Engineer: The target is an EFTu-like domain-containing translation elongation factor protein from Actinomycetes. Its site mixes nonpolar side chains with charged groups and glycine-rich backbone, so a binder has to cover greasy surface without stranding polar atoms away from water.

The target sequence: MGIFSRRPAARDAAGTDGPAGPFRFTVERVFAVPARGVVFTGTVTSGTVRVGQSAQLRLADGPRTVTVEAIDVRRRKRTGAAAGEEAGLYLAGFPAAEIPRVLGHGGAVQDDSALRGTEIVAEP

The starting minibinder, 75 residues long: SEEEKDEKIFKKAIEIIKKEGKGKSPEEVLKILDKNLKLSPKLRKFFKELLKQYGPNEYEKREKEIREIFPWFIQ

A model of the two together, with the target as the first chain:
């Protein structure tokens, strides 16, 4: 049993001004960013997402447990993003190889069409 | 700003790749970019990986997507 008492979330307990707790994020695009990795771009629709949070990526074939490794907002590295913000989330648990690929004219290329509209939500 | 300069160089690089990249290896195309543009080490690394990720015929087809990727890279 830990020694931590339960406390309401406070704005001074986080790197961002938002409260700690649940969040929802709607995926708009997924990019394999050269020299950076896979970014899930979209909008925080509720709560505040924070670096280090565990989350579920809700795929059509079932949820995937992921960890928020980094957050970019407006080309800047952030520790969190609040509801209404457009952000890019870098996730552990979904490598670039898992992005679907389709044949193009010069070979197979990545295709994020099945990932658009996916939700990323805080772990219960 | 630095981001505006990088965006201009990025746009020029995309046009060079479209015009001269067909049938060439990623290394050959990167040499062409180095010859024609003043790529920062950061941008050079981006294009090196981009050329491996997309073939010359695919970056023309996927140009809109590639232009959407660039803001997430540049900081």
């Amino acid at each position: 049993m830990g020694i931590f008492s339960r406390r309401p979330a406070a704005r001074d307990a986080a790197g961002t001004d938002g409260p700690a707790g649940p969040f929802r994020f709607t995926v708009e695009r997924v990019f394999a960013v050269p020299a950076r990795g896979v970014v899930f771009t979209g909008t925080v629709t509720s709560g505040t997402v924070r670096v280090g949070q565990s989350a579920q990526l809700r795929l059509a074939d079932g949820p995937r447990t992921v960890t928020v490794e980094a957050i970019d907002v407006r080309r800047r590295k952030r520790t969190g993003a609040a509801a209404g913000e457009e952000a890019g989330l870098y996730l552990a648990g979904f490598p670039a190889a898992e992005i679907p690929r389709v044949l193009g004219h010069g070979g197979a290329v990545q295709d994020d069409s099945a990932l658009r509209g996916t939700e990323i939500v805080a772990e219960p | 700003s630095e981001e505006e300069k990088d965006e201009k160089i990025f746009k020029k690089a995309i046009e060079i790749i479209k015009k001269e990249g067909k049938g060439k290896s990623p290394e050959e195309v990167l040499k062409i970019l180095d010859k024609n543009l003043k790529l920062s080490p950061k941008l050079r690394k981006f294009f090196k990986e981009l050329l491996k990720q997309y073939g010359p015929n695919e970056y023309e087809k996927r140009e809109k997507e590639i232009r959407e990727i660039f803001p997430w890279f540049i900081q």

Analyst: All the structures and binding effects here are computed estimates that only experiments could confirm. Each trial alters the binder and is compared with the parent sequence, the best design up to that point.

Engineer: We begin with E49Q+I69R. Glu49 in helix 3 rests against target Pro34, and Ile69 in helix 4 against target Phe31 and Val33. Is binding preserved?

Analyst: No, predicted binding is greatly reduced, and the variant has no reliable placement on the target. A charge pushed against nonpolar side chains may be responsible, but the two substitutions cannot be separated. Both are dropped.

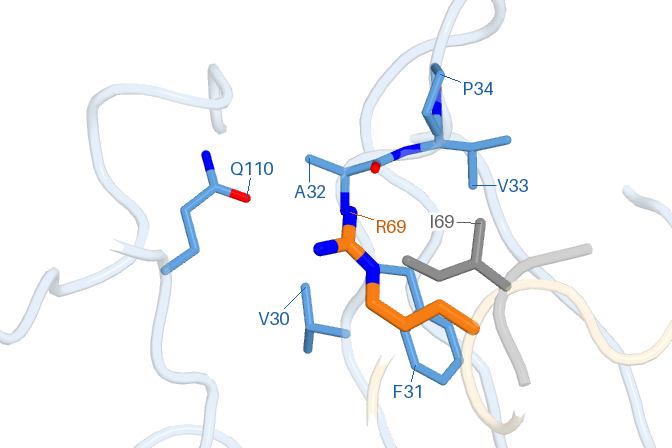
I69R overlaid on the parent's pose near target Phe31, Val33 and Pro34, with the old side chain gray, the new one orange and target residues blue. Only one of the repeated predictions is pictured each time, with dashes for its possible hydrogen bonds; only those that persist from model to model count as bonds in the text.

Engineer: In K12E+P71S, Lys12 in helix 1 has no lasting target contact, while Pro71 in helix 4 leans on target Arg75. Does binding survive intact?

Analyst: Yes, and it is predicted to improve. Glu12 also lacks a steady partner, and Ser71 only grazes Arg75. Binder Glu49 gains a hydrogen bond to the backbone of target Ala35, while binder Ile69 leaves target Val33. Removing proline may let the helix settle differently, though neither substitution can be credited alone. Both enter the parent sequence.

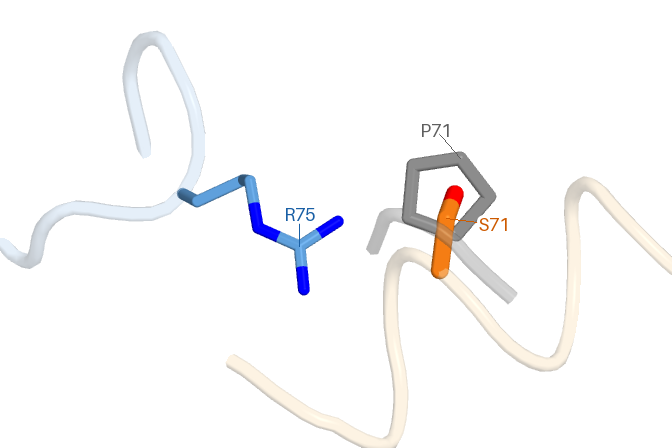
P71S beside target Arg75.

Engineer: Ile74 in helix 4 just brushes target Arg75. Will the target be bound less tightly after I74Y?

Analyst: No, about equally tightly in the model. Tyrosine finds no consistent contact, so its ring probably adds little. Ile74 stays.

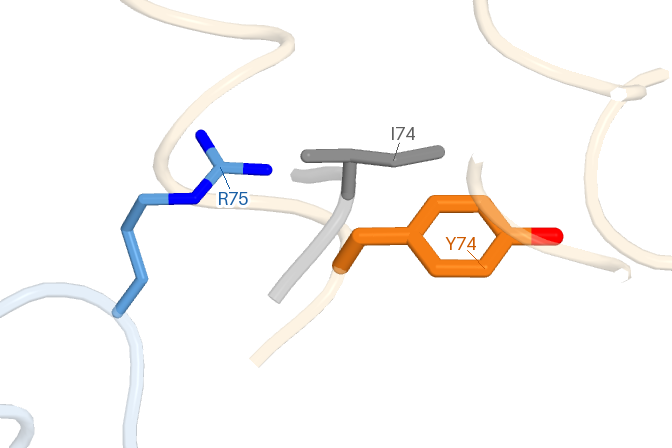
I74Y near target Arg75.

Engineer: W72E replaces a helix 4 tryptophan that contacts target Phe31, Val33, Val39, Thr41 and Gly88, with a hydrogen bond from its backbone to target Arg36. Is binding preserved?

Analyst: No, it is predicted to fall sharply, leaving no dependable pose. A carboxylate is probably costly to bury in this largely nonpolar patch. Trp72 is kept.

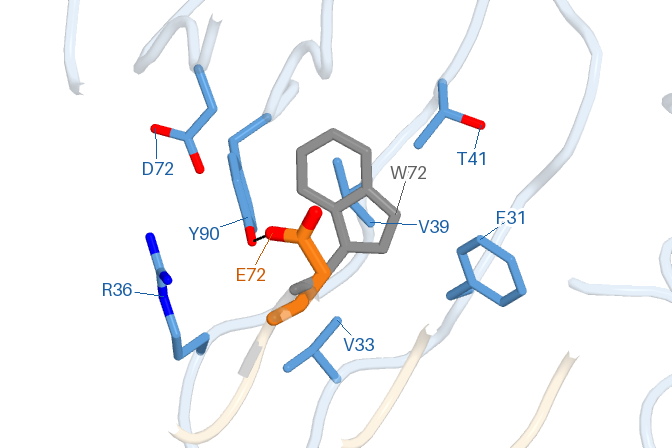
W72E among target Phe31, Val33, Val39 and Thr41.

Engineer: R62P+E68I changes two helix 4 residues: Arg62, against target Val109, and Glu68, against target Phe31. Does binding survive intact?

Analyst: No, modelled binding weakens. Ile68 still meets Phe31, but Pro62 has no steady contact, and binder Gln53 loses its hydrogen bond to the backbone of target Ala32. Proline may distort the helix, or the lost acid may matter. Neither is adopted.

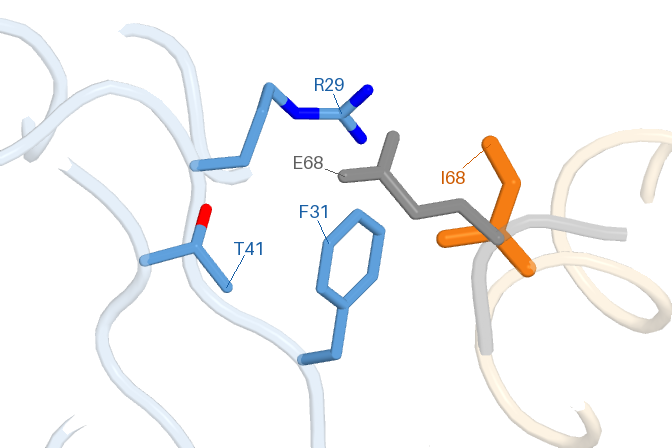
E68I with target Arg29, Phe31 and Thr41.

Engineer: Glu65 in helix 4 forms a salt bridge with target Arg29. Will the target be bound less tightly after E65Q?

Analyst: Yes, less tightly, by prediction. Gln65 loses the bridge and merely skims target Val109. Binder Tyr54 and Arg62 come off Val109, and binder Glu58 loses its hydrogen bond to target His105. Since glutamine is nearly the same size, the missing charge is the likely cause. Glu65 stays.

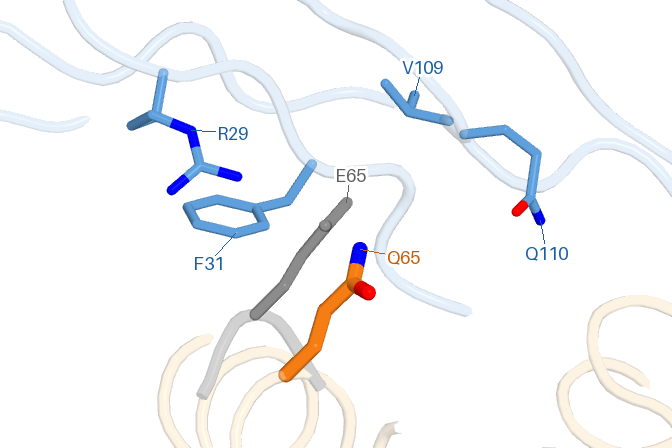
E65Q with target Arg29, Phe31 and Val109.

Engineer: Binder Ile69 now lies against target Phe31 and Pro34. Is binding preserved in the I69Y variant?

Analyst: No, computed binding is reduced. Tyrosine keeps Phe31, but the binder shifts. Its Phe73 reaches target Pro34, while helix 3 loses contacts with target Pro34 and Ala35. The ring seems too bulky for this space, so isoleucine remains.

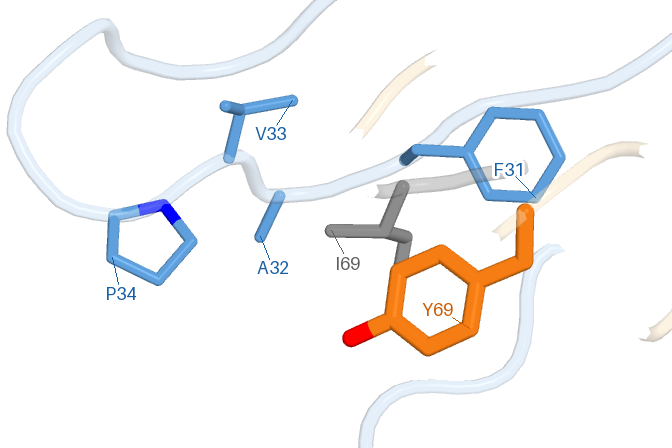
I69Y beside target Phe31, Val33 and Pro34.

Engineer: Gly55, in the binder loop between helices 3 and 4, hardly reaches target Gly106. Does binding survive G55P intact?

Analyst: Yes, and the prediction improves. Proline nestles against target Gly106, Gly107, Ala108 and Val109. These mostly small residues plausibly let its ring come close, and proline may also stiffen the loop, lowering the cost of ordering it. G55P joins the parent sequence.

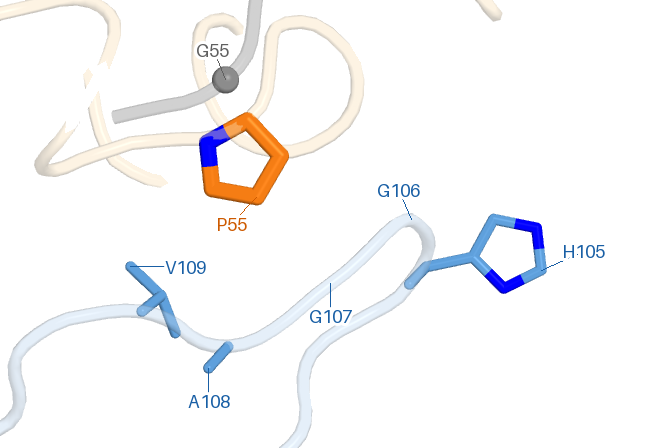
G55P with the target stretch from His105 to Val109.

Engineer: R62P+F73Y alters helix 4, where Arg62 contacts target Val109 and Phe73 lightly skirts target Val33 through Arg36. Will the target be bound less tightly?

Analyst: Yes, far less tightly in the model. Tyr73 contacts Val33 and Arg36, and its backbone hydrogen-bonds to Arg36. However, Pro62 and binder Tyr54 lack the Val109 contact, and binder Pro55 leaves target Gly106 and Gly107. A proline within the helix may disturb the nearby loop, although its effect is not isolated. Both are discarded.

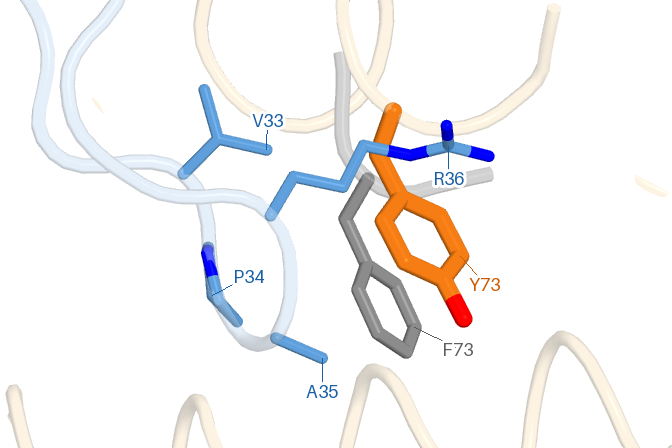
F73Y near target Val33, Pro34, Ala35 and Arg36.

Engineer: For K5E+E49D, Lys5 in helix 1 has no stable target contact. Binder Glu49 touches target Pro34 and hydrogen-bonds to the backbone of target Ala35. Is binding preserved?

Analyst: Preserved and improved, according to the prediction. Glu5 has no steady partner, Asp49 keeps Pro34 without the hydrogen bond, and binder Gln75 loses a hydrogen bond to target Asp72. These contacts do not explain the gain, and either substitution could be behind it. Both are carried forward.

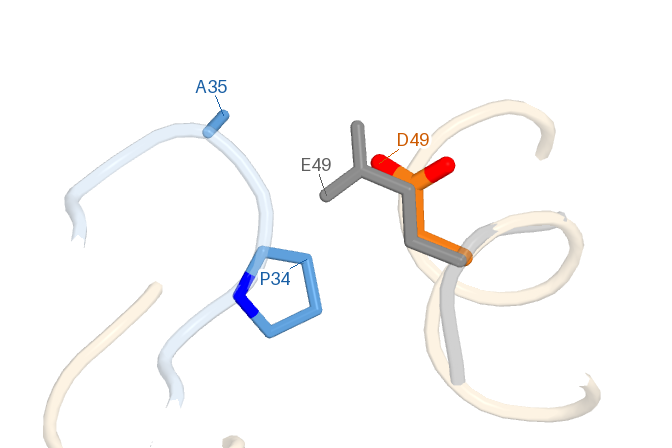
E49D beside target Pro34 and Ala35.

Engineer: F46L+Q53S sits in helix 3. Phe46 meets target Pro34, while Gln53 contacts target Gln110 and hydrogen-bonds to the backbone of target Ala32. Does binding survive intact?

Analyst: No, it is expected to weaken greatly. Leu46 meets target Arg36 instead, Ser53 makes only glancing contacts, and binder Trp72 loses target Val33. Serine is probably too short for the hydrogen bond, though losing the aromatic ring could also contribute. The parent sequence stands.

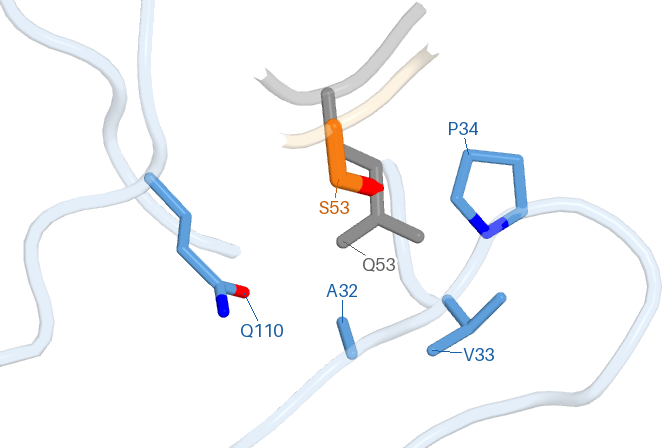
Q53S with target Ala32, Pro34 and Gln110.

Engineer: Binder Asp49 rests on target Pro34. Will the target be bound less tightly after D49Y?

Analyst: Yes, much less tightly, as computed. Tyrosine still touches Pro34, and although some contacts appear elsewhere, binder Tyr54 loses target Val109. The position may prefer a small or acidic side chain, and Asp49 stays.

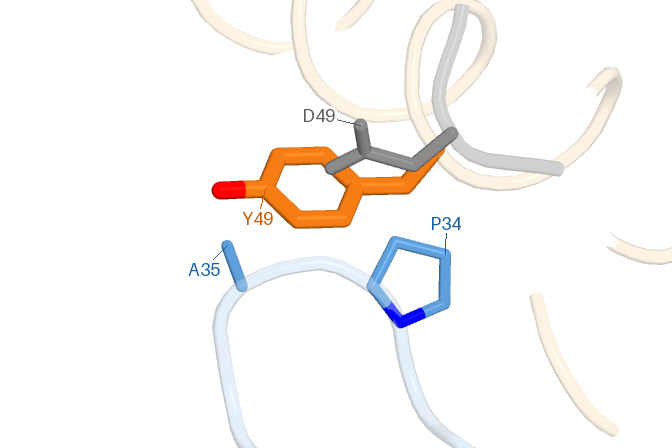
D49Y next to target Pro34 and Ala35.

Engineer: In E58N+I69K, Glu58 of helix 4 touches target Gly104 and hydrogen-bonds to the backbone of target His105. Binder Ile69 contacts target Phe31. Is binding preserved?

Analyst: No, the model shows a large reduction. Asn58 keeps the hydrogen bond. Lys69 trades Phe31 for target Ala32 and Pro34, bonding to the Ala32 backbone, while binder Pro55 loses its packing. The new polar contacts may not repay the lost nonpolar ones, but the blame cannot be divided. Neither is kept.

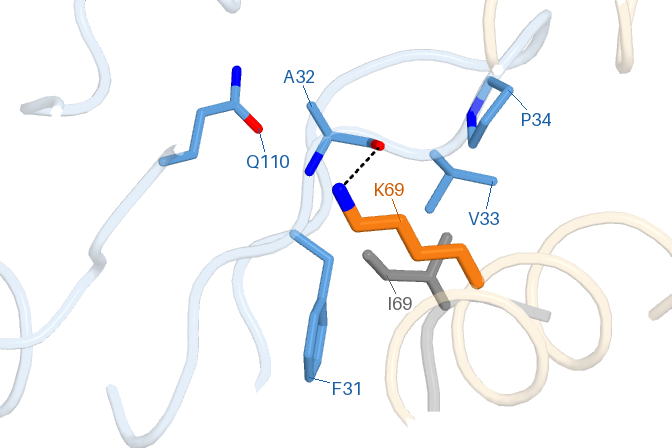
I69K near target Phe31, Ala32 and Pro34.

Engineer: K52E+W72M changes Lys52 in helix 3, which grazes target Arg101, and binder Trp72, which spans target Phe31, Val33, Val39, Thr41, Asp72 and Gly88. Does binding survive intact?

Analyst: Yes, essentially intact in the prediction. Glu52 still only grazes Arg101. Met72 retains Phe31, Val33 and Val39, but not the other contacts or the backbone bond to target Arg36. Covering that nonpolar core may be what counts, although K52E could be offsetting a loss. With no gain, the parent sequence is unchanged.

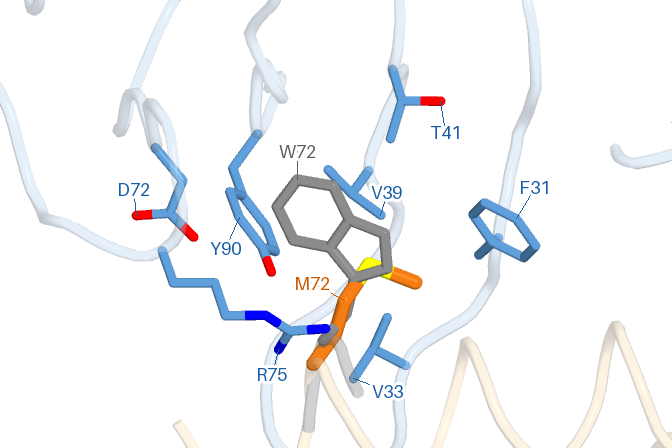
W72M among target Phe31, Val33, Val39 and Thr41.

Engineer: Tyr54 in the binder loop lies against target Val109. Will the target be bound less tightly after Y54W?

Analyst: Yes, predicted binding is far weaker. Tryptophan moves to target Ala108 and Gln110. Binder Pro55 loses target Gly107 and Val109, and binder Asn57 loses target His105. The larger ring probably unseats its neighbours, so Tyr54 remains.

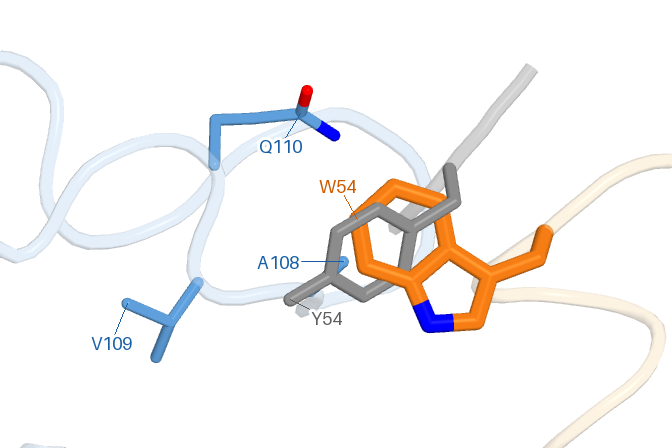
Y54W with target Ala108, Val109 and Gln110.

Engineer: D49H returns to binder Asp49 and its contact with target Pro34. Is binding preserved?

Analyst: No, computed binding drops steeply. Histidine keeps that contact, and binder Leu50 and Ile69 also reach Pro34, so the contacts do not account for it. Like tyrosine, histidine adds a ring and removes the negative charge, and either might matter. Asp49 is retained.

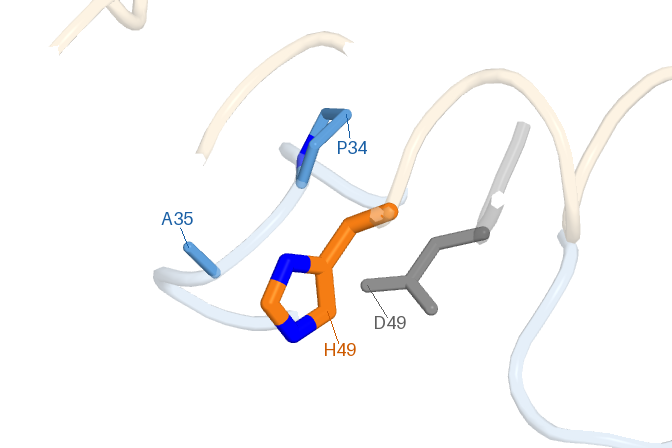
D49H beside target Pro34 and Ala35.

Engineer: F46L+Q53F replaces binder Phe46, on target Pro34, and binder Gln53, which bonds to target Ala32 and touches target Gln110. Does binding survive intact?

Analyst: No, it weakens severely in the model. Leu46 keeps Pro34. Phe53 contacts Ala32 and Gln110 and pairs backbone to backbone with the latter, but its ring cannot hydrogen-bond to Ala32. Both replacements of Gln53 lose that bond, yet both come with F46L, so the cause remains open. The pair is dropped.

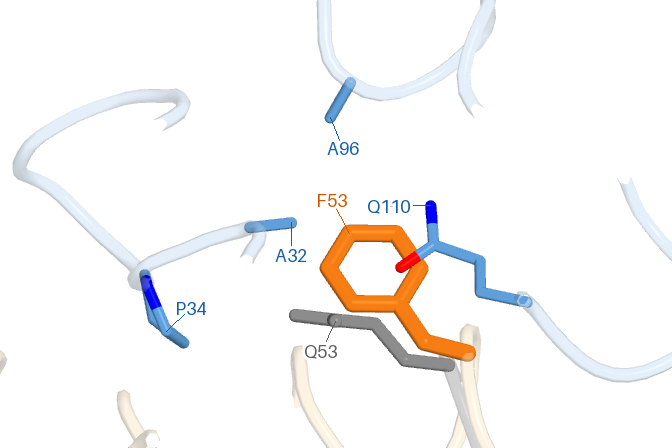
Q53F near target Ala32, Pro34 and Gln110.

Engineer: Binder Glu68 lies along target Phe31. Will the target be bound less tightly after E68R?

Analyst: Yes, it is predicted to be held far less tightly. Arginine still meets Phe31 but brings its positive charge close to target Arg29, and binder Trp72 loses Phe31. Repulsion is the likely reason, and Glu68 stays.

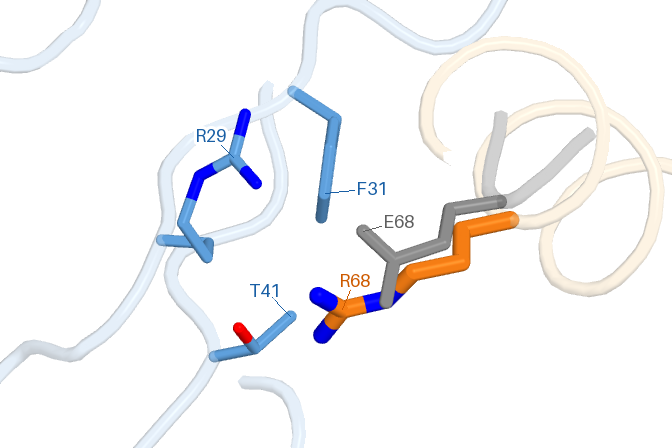
E68R with target Arg29, Phe31 and Thr41.

Engineer: Binder Glu58 touches target Gly104 and bonds to the backbone of target His105. Is binding preserved in the E58D variant?

Analyst: No, modelled binding is reduced. Aspartate keeps both contacts, while binder Gln53 gains a backbone bond with target Gln110 and binder Trp72 loses target Phe31. Reaching the same partner with a shorter side chain may pull the binder out of position. Glu58 is kept.

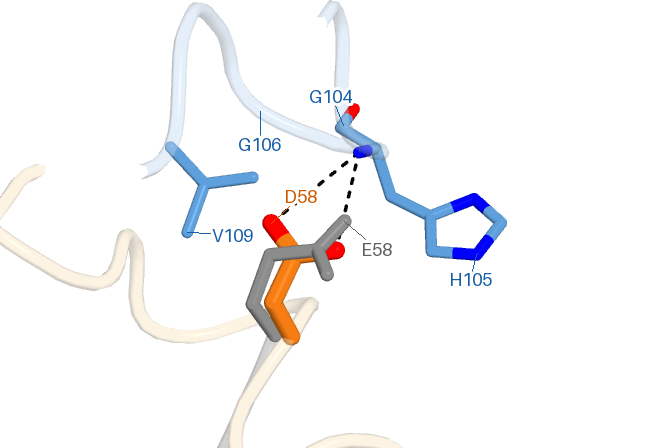
E58D beside target Gly104, His105 and Gly106.

Engineer: Which design comes out best overall?

Analyst: The one carrying K5E+K12E+E49D+G55P+P71S. It is predicted to bind far better than the start, with a confidently modelled interface.

Its sequence: SEEEEDEKIFKEAIEIIKKEGKGKSPEEVLKILDKNLKLSPKLRKFFKDLLKQYPPNEYEKREKEIREIFSWFIQ

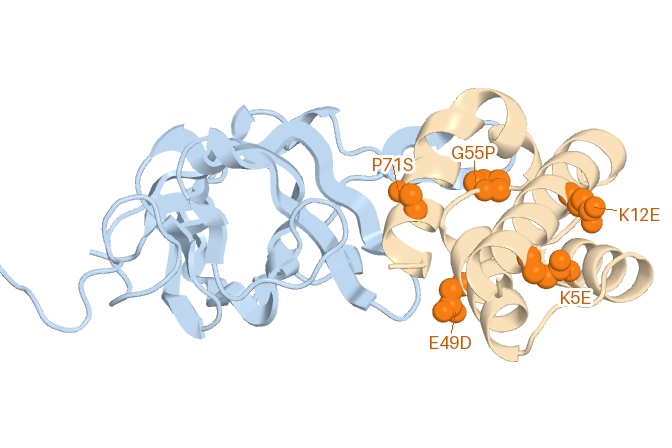
The final complex, with the target pale blue, the binder pale orange and side chains that differ from the start as orange spheres.

Engineer: What does this target want from a binder?

Analyst: The predictions favor nonpolar cover for target Phe31, Val33 and Val39. Binder Trp72 supplies it, methionine may serve too, and compact Ile69 sits alongside. Near target Arg29 they favor acids, with binder Glu65 forming the salt bridge and Glu68 close by.

Along target Gly104 to Val109, they favor a closely fitted binder loop with Tyr54 and Pro55, followed by Glu58 at its full length and Arg62, which also pairs with target Asp111. Around target Ala32 and Pro34, they favor small, acidic Asp49 on the binder, together with aromatic Phe46 and hydrogen-bonding Gln53, though those last two are only tested jointly.

They argue against an acid at binder position 72, a positive charge at 68, rings at 49, and extra bulk at 54 or 69. Less certainly, because the evidence comes from paired substitutions, they also disfavor basic residues at 69 and proline at 62.